Shaping an antibody Fv against a thioredoxin domain-containing protein

Our target is a thioredoxin domain-containing protein from Aquificaceae: MWEGFEELTDKDIYDRAISGDKPAVVIFIKPEDPENERWFSLFSRLQRLYGDKVNFFYMDTSKTTSYQDLGIFVFPTVLYFRDTMELDRHDYFPSEEEVERSIRRLLRL

Our starting binder is this antibody Fv: VH: QVQLVESGPGRVKPSQTLSLTCTVSGDSISSYLIAWNWIRQPAGKELEWIGRIDYLGFTAYNPSLKSRVTISVDRSKNEFSLTLNSVTAADTAVYFCGRLVNLDGGQYWGQGTLVTVSS VL: AIQMTQSPSTLSASVGDRVTITCRASQDIIALLAWYQQKPGKAPKLLIYDASNLESGVPTRFSGSGSGTEFTLTISSLQPDDFASYYCQQLLKASTFGRGTKVEIK

Here is the predicted structure of the unmutated complex.
Amino acid sequence: MWEGFEELTDKDIYDRAISGDKPAVVIFIKPEDPENERWFSLFSRLQRLYGDKVNFFYMDTSKTTSYQDLGIFVFPTVLYFRDTMELDRHDYFPSEEEVERSIRRLLRL
Amino acid sequence: QVQLVESGPGRVKPSQTLSLTCTVSGDSISSYLIAWNWIRQPAGKELEWIGRIDYLGFTAYNPSLKSRVTISVDRSKNEFSLTLNSVTAADTAVYFCGRLVNLDGGQYWGQGTLVTVSS
Amino acid sequence: AIQMTQSPSTLSASVGDRVTITCRASQDIIALLAWYQQKPGKAPKLLIYDASNLESGVPTRFSGSGSGTEFTLTISSLQPDDFASYYCQQLLKASTFGRGTKVEIK
């Protein structure tokens, strides 16, 4: 389902996303959630527009625990990181305009 | 109007620990999306980023200094601090604290404080 | 670490000259670059943020341009107050600075 997105583990979320070489969008999901399909569809469109400047990831919360330390209680949730700083999050299904605004915040556009 | 003021000893002996404090006025140390930086400049030389602590309390450090550096915050005093262990003469510099707002552009600087490492 | 190569290291100019200073990043930093002016004994002062945005209170003769790896600071008509050192700073990851450009009276 998450074609074009990299899966993160607890071992690599910090180095690959939080402190990664590019700004990062990380979607925390539960497997088999019917919501995953529309979240993937939305973020795939944004990945086509910004994928050369922003890395897109997902994390399966059935196999990981990092979401606990990040204060995530609702799934799916998306977090936005640049240079170790969390710059935005959505714990609800966002509009495309909201996602683009958050990505532009990452890029200071 | 936000002001940043560095304070600490002007001289530190080699092998000892340098400790500096930045007092923040006109803004809260916990303000949303703010990062609080330490930067230094040896006389006539390049600016060097030391590290930062952000509004969530997360730190990031210059890899070349990471083993010797700690940055912390005291929310009750509205201050953030730098600790640099095992100093040498190469650590002699003007030390600046800085305020970085993600949505408002680049960095705003304190006036700086000179620290000399000498016997 | 992202290396910032700033040139020239020293520039001699006269009042009224157009001055251009460049910074090259070792990797794509998007537009996450700031320019600072520093006078002797003083802290750096922000001129330009996000590569091209003029900081409030900075004279309009200052401008910035570029994205990706190549960036320029331009002073369209140099004034006496502009003789100083100038630095770029990348803000993508583990912030690093250019080595500076000293602008001197010719």

Numbering runs sequentially along each chain; residues marked VH or VL belong to the antibody, and unmarked ones to the target. Every structure and outcome here is computed, and none has been checked by experiment.

The site centres on a strand and turn running from Phe81 to Asp88, flanked by helices and by Arg108 near the C-terminus. At the outset, VH covers Met85 and Leu87, and VH Arg52 forms a salt bridge with Asp83. VL lies against Arg82, Leu107 and Arg108, with VL Asp50 pairing with Arg108 and VL Lys93 with Asp21.

We begin with VH Y32Q/I34Y/L56F/D104Y. The bottom line is much poorer predicted binding. All four original residues only graze the target, and the mutant has no reliable pose, so contacts cannot explain the loss. Three side chains grow into aromatic rings, which may crowd the loops.

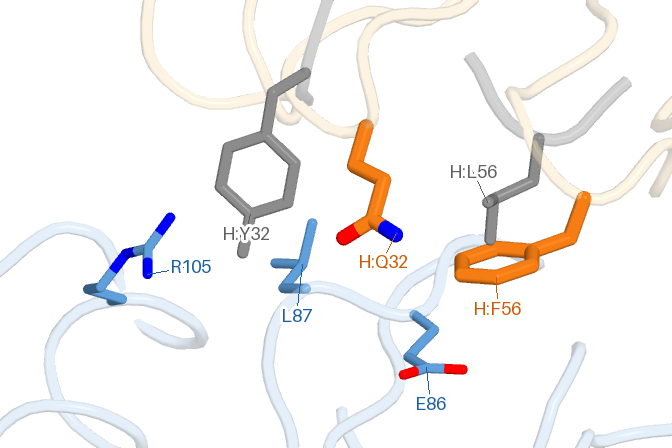
VH Y32Q and L56F near Glu86, Leu87 and Arg105, with old side chains gray, new ones orange and target residues blue. The close-ups each come from a single predicted structure, whose polar contacts are dashed; the description keeps to bonds found in a majority of the models.

As a variant of the starting design, VH Y55H with VL L32F/A94G is predicted to be a much stronger binder, and it becomes the current lead. VL Phe32 keeps the leucine's contacts with Arg82 and Arg108 and adds Leu107; a flat ring plausibly suits this surface of arginine stems and leucine. VH His55 packs against Glu86, giving up the tyrosine's Met85 contact and backbone hydrogen bond, while VL Gly94 retains the backbone bond to Asp83. Elsewhere, VH Phe58 now reaches Tyr14. The three substitutions share the credit.

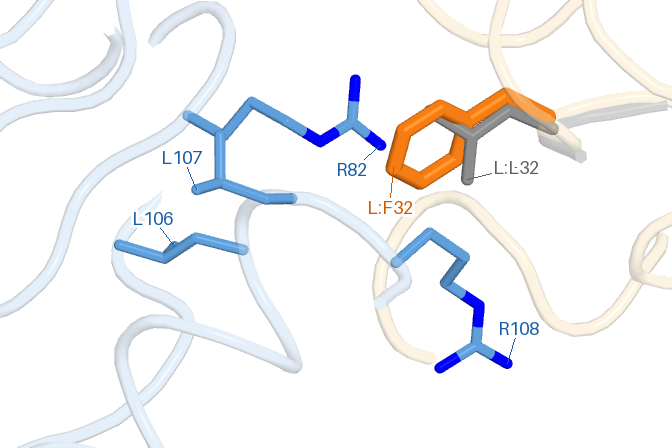
VL L32F beside Arg82, Leu106, Leu107 and Arg108, with the old binder laid onto the new pose.

Next we evaluate VH L33F/R52Y/F58W/D104H, and the predicted effect is strongly unfavorable. No dependable pose emerges. In the current lead, VH Arg52 and VH Asp104 form salt bridges with Asp83 and Arg108, VH Leu33 sits on Leu87, and VH Phe58 rests on Tyr14, Ile18 and Leu70. Removing two charge pairs while enlarging two packed side chains is probably too much.

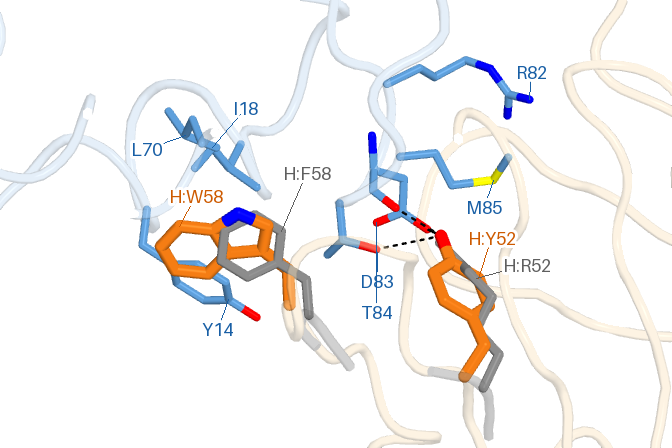
VH F58W and R52Y with Tyr14, Ile18, Leu70 and Arg82 through Met85.

For VH Y32F/D104E with VL L92F, the bottom line is improved predicted binding, and we carry all three forward. VL Phe92 packs against Arg82, where the leucine offered a backbone hydrogen bond. VH Phe32 loses the tyrosine's bond to Glu86 and settles against Arg89, while VH His55 picks up a bond to Glu86. VH Glu104 gives up the Arg108 salt bridge, so that pairing appears dispensable. Rings lying against arginines may account for the gain.

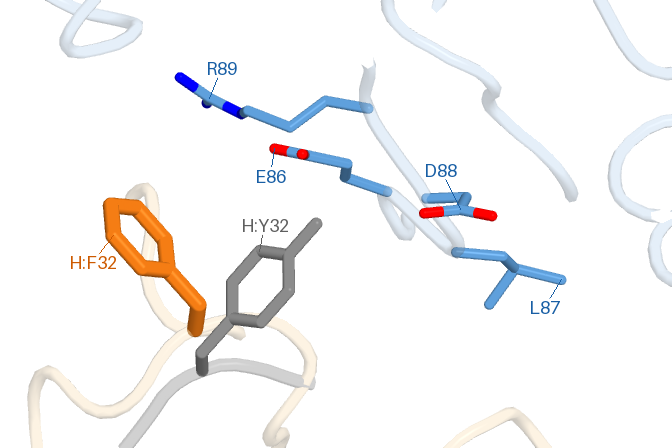
VH Y32F next to Glu86, Leu87, Asp88 and Arg89.

Against this new lead, VH A35V/R52K/F58H/N102D is expected to bind far more weakly. VH Asp102 gains salt bridges to Arg82 and Arg108, VH Lys52 keeps the one to Asp83, and VH Val35 still touches Met85. But the pose shifts, several Glu86 contacts go, and VH His58 leaves the hydrophobic patch of Tyr14, Ile18 and Leu70 for Thr84. The added charge pairs apparently cannot pay for the lost packing.

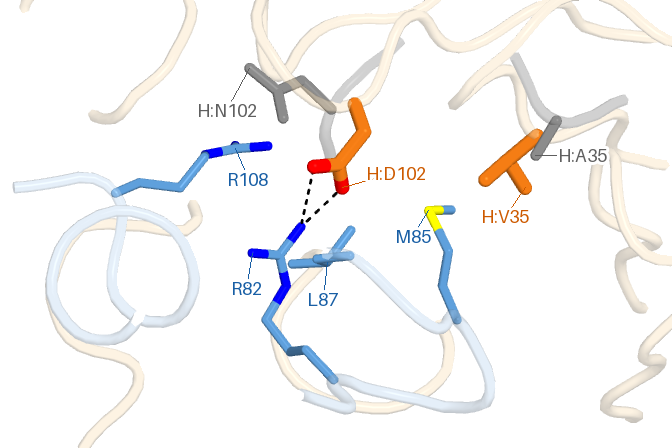
VH N102D and A35V among Arg82, Met85, Leu87 and Arg108, with the old binder laid onto the new pose.

When we test VH L33Q with VL F32E/G94N, the prediction is strongly unfavorable. VH Gln33 adds a hydrogen bond to Glu86, and VL Glu32 pairs with both Arg82 and Arg108. However, VL Asn94 loses the backbone bond to Asp83, and VH Ala35 and VH Leu103 come off Met85. Burying polar groups costs them their water, which may outweigh the new bonds.

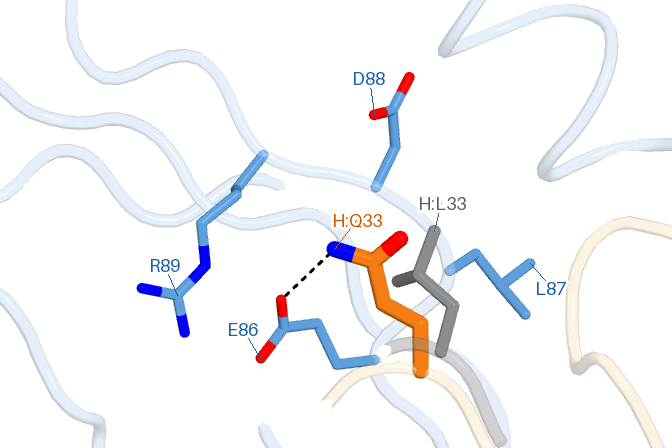
VH L33Q alongside Glu86, Leu87, Asp88 and Arg89.

The bottom line on VH T59N/N102G with VL F32H is much poorer modelled binding. VH Asn59 is as peripheral as the threonine was. VH Gly102 keeps its backbone bond to Arg108 but has no side chain to lay on Arg105. VL His32 adds hydrogen bonds to Arg82 and the Leu106 backbone, while VH His55 loses its bond to Glu86. Glycine may loosen CDR-H3, though the contacts single out no cause.

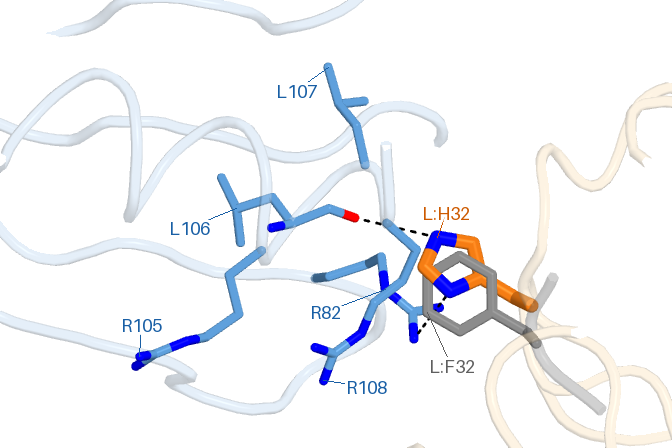
VL F32H with Arg82 and Arg105 through Arg108.

Compared with the current lead, VH F32A/H55S with VL D50Q/F92Y is predicted to be a far weaker binder. The shortened VH side chains let go of Arg89 and Glu86. Neutral VL Gln50 still touches Arg108 but cannot form the salt bridge, and VL Tyr92 swaps packing on Arg82 for a backbone bond. Both chains give something up, and the losses probably add together.

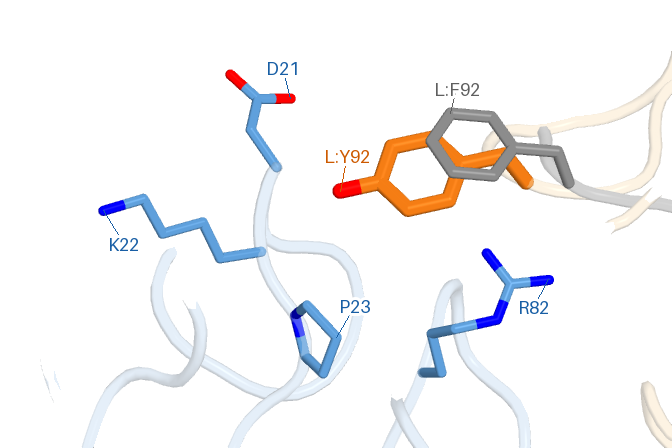
VL F92Y near Asp21, Lys22, Pro23 and Arg82.

We then evaluate VH F58K with VL F32S/F92W, and the computed call is unfavorable. VL Trp92 spreads across Pro23, Arg82 and Leu107. But VH Lys58 abandons the Tyr14 patch, and VL Ser32 keeps only a hydrogen bond to Arg82. One larger ring does not seem to replace the two removed.

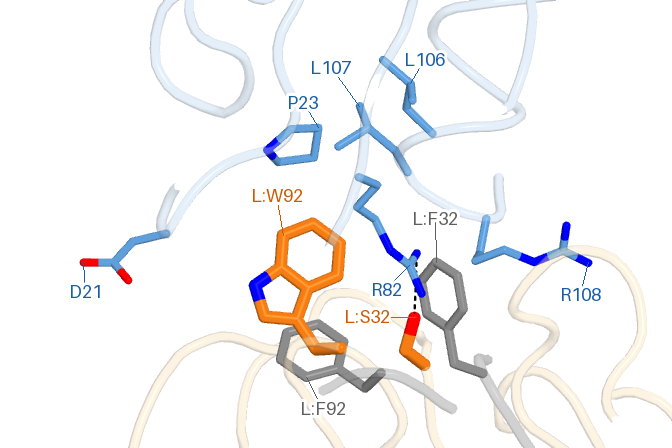
VL F92W and F32S facing Asp21, Pro23, Arg82, Leu106, Leu107 and Arg108.

For VH I34T/D54G/G106L with VL I30L, the bottom line is better predicted binding, and this mutant becomes the current lead. VL Leu30 packs against Leu107, which the isoleucine only brushed; moving the branch farther from the backbone may improve the fit. VH Thr34 and VH Gly54 just skim Met85, and VH Leu106 makes no lasting contact, so they may act through loop shape. Some contacts with Met85 and Glu86 disappear, leaving the gain only partly explained.

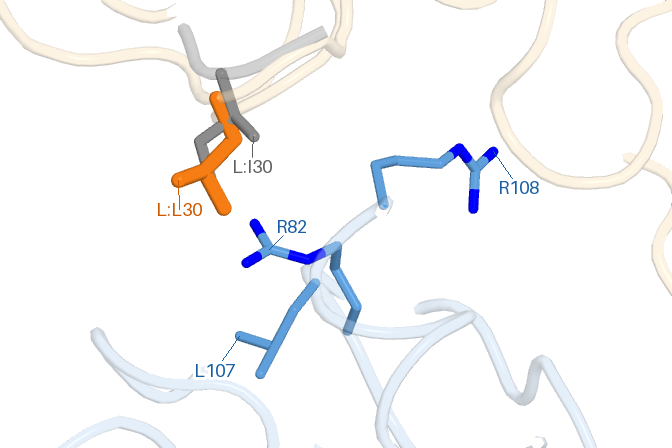
VL I30L beside Arg82, Leu107 and Arg108.

As a variant of that lead, VL L30G/F32L/D50S is expected to bind more weakly. VL Gly30 loses Leu107, VL Leu32 retains only Arg108, and VL Ser50 drops the salt bridge to that arginine. All three side chains shrink, which likely leaves this end of the site poorly covered.

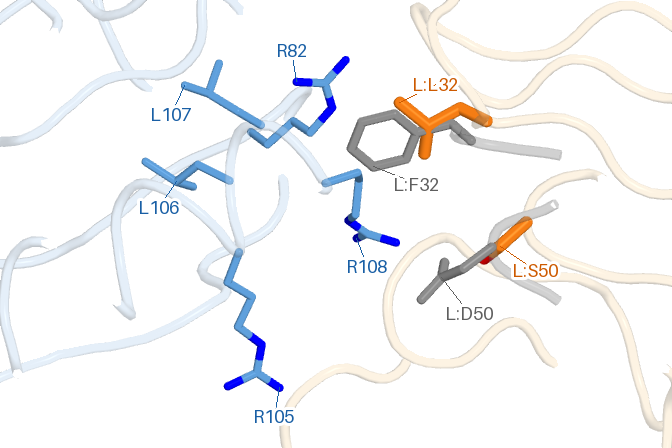
VL F32L and D50S with Arg82 and Arg105 through Arg108.

Testing VH H55N with VL F32L/F92L gives an unfavorable prediction. VH Asn55 loses what was only a glancing contact. VL Leu32 holds both arginines but misses Leu107, and VL Leu92 hardly reaches Arg82. Both VL substitutions restore starting residues, which supports the value of rings here without separating the two positions.

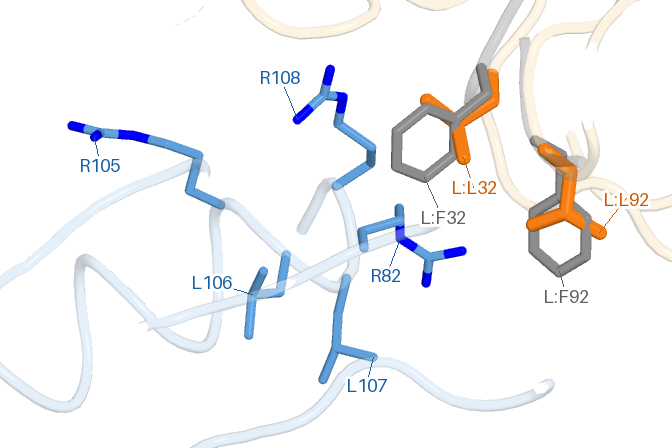
VL F32L and F92L around Arg82 and Arg105 through Arg108.

The bottom line on VH F58E with VL A31D/K93P is much poorer predicted binding. No pose is trustworthy, so we reason from the current lead. VH Glu58 would bring a charge to the hydrophobic Tyr14 patch, and VL Pro93 would remove the Asp21 salt bridge and constrain the backbone. VL Ala31 had only a faint contact with Arg108.

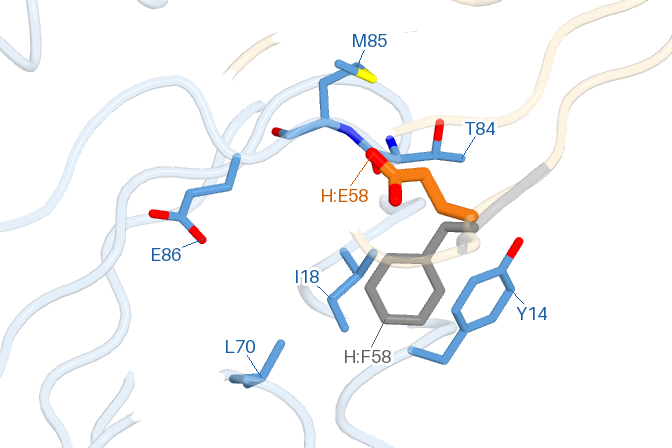
VH F58E with Tyr14, Ile18, Leu70 and Thr84 through Glu86, the variant laid onto the earlier design's pose.

Relative to the current lead, VH A60M with VL L30V/F32Y is modelled as a weaker binder. VH Met60 gains packing on Asp83 and Thr84, and VL Tyr32 bonds to the Leu106 backbone. Yet neither VL Tyr32 nor the shorter VL Val30 packs against Leu107, as both predecessors did. Uncovering that leucine is a plausible cost.

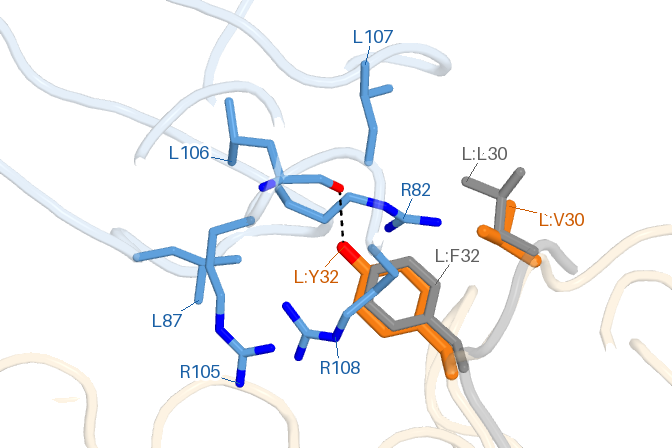
VL F32Y and L30V near Arg82, Leu87 and Arg105 through Arg108.

We evaluate VH F32Y/G54K with VL F92Y, and the predicted effect is about neutral, so the current lead stays. VH Tyr32 leaves Glu86 and Asp88, where the phenylalanine has come to rest, to pack on Leu70 and Gly71 and bond to the Asp69 and Gly71 backbones. VH Lys54 reaches Met85. VL Tyr92 still packs on Arg82, though its backbone bond goes, as does the VL Lys93 salt bridge. Gains and losses seem to cancel.

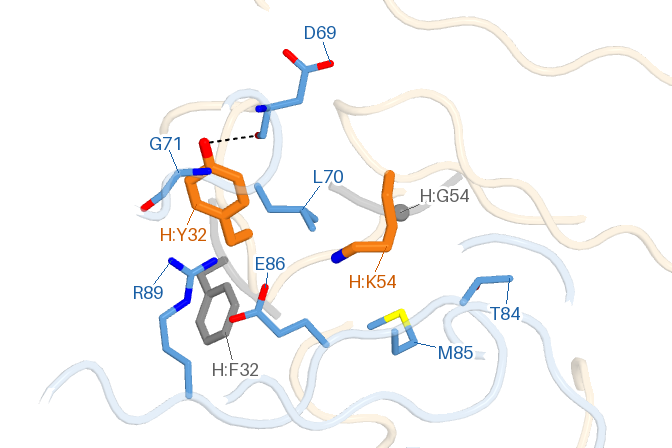
VH F32Y and G54K with Asp69 through Gly71, Thr84 through Glu86 and Arg89, the old binder laid onto the new pose.

For VH F32Y/L103P with VL F92L/G94A, the bottom line is much poorer expected binding. VH Pro103 keeps the backbone bond to Arg108 but loses the leucine's packing on Arg82, Met85 and Leu87. VL Leu92 also stops packing on Arg82. VL Ala94 preserves the Asp83 bond, and VH Tyr32 bonds to Glu86 and the Arg89 backbone. With hydrogen bonds largely intact, the missing nonpolar contact is the likelier cause.

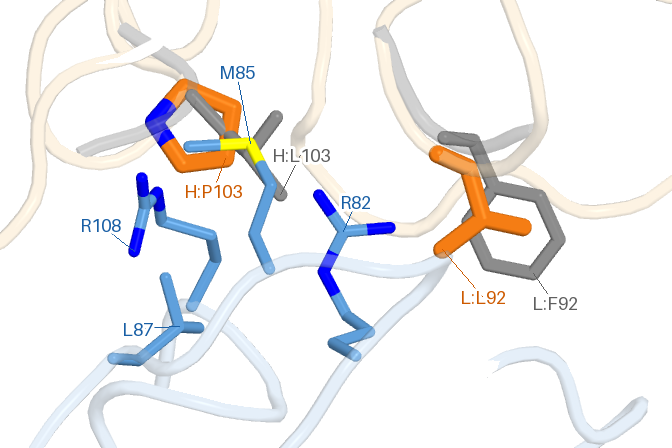
VH L103P and VL F92L among Arg82, Met85, Leu87 and Arg108.

The best design overall carries VH Y32F/I34T/D54G/Y55H/D104E/G106L and VL I30L/L32F/L92F/A94G, and is predicted to bind far better than the start, with a confidently modelled interface: VH: QVQLVESGPGRVKPSQTLSLTCTVSGDSISSFLTAWNWIRQPAGKELEWIGRIGHLGFTAYNPSLKSRVTISVDRSKNEFSLTLNSVTAADTAVYFCGRLVNLEGLQYWGQGTLVTVSS VL: AIQMTQSPSTLSASVGDRVTITCRASQDILAFLAWYQQKPGKAPKLLIYDASNLESGVPTRFSGSGSGTEFTLTISSLQPDDFASYYCQQLFKGSTFGRGTKVEIK

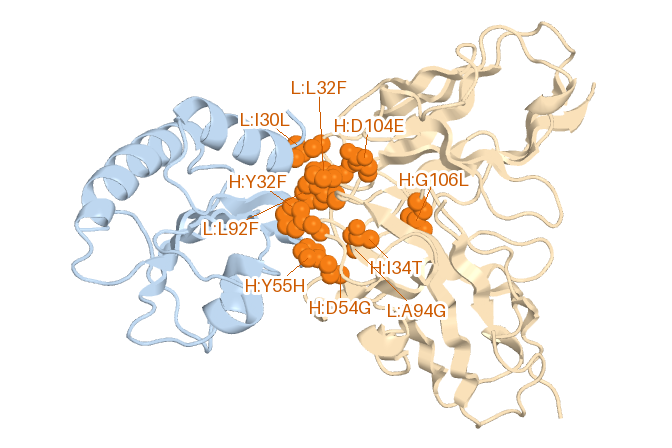
The whole final complex, with the target pale blue, the binder pale orange and side chains that differ from the start as orange spheres.

So what does this target want? Substitutions always came in groups, so the preferences are inferred. The predictions favor nonpolar cover over Arg82, Leu107 and Arg108, from VL Phe32, VL Leu30 and a ring at VL position 92. They favor VH Leu33, VH Ala35 and VH Leu103 over Met85 and Leu87, and VH Phe58 on Tyr14, Ile18 and Leu70. VH position 32 appears to accept either phenylalanine or tyrosine.

Around that packing, the predictions favor keeping VH Arg52 on Asp83, VL Asp50 on Arg108 and a small residue at VL position 94 that preserves the backbone bond to Asp83; the VL Lys93 pairing with Asp21 looks more negotiable. They disfavor shrinking the packed side chains, adding several bulky rings to VH at once, and trading hydrophobic contact for extra salt bridges or hydrogen bonds, however inviting the target's arginines look.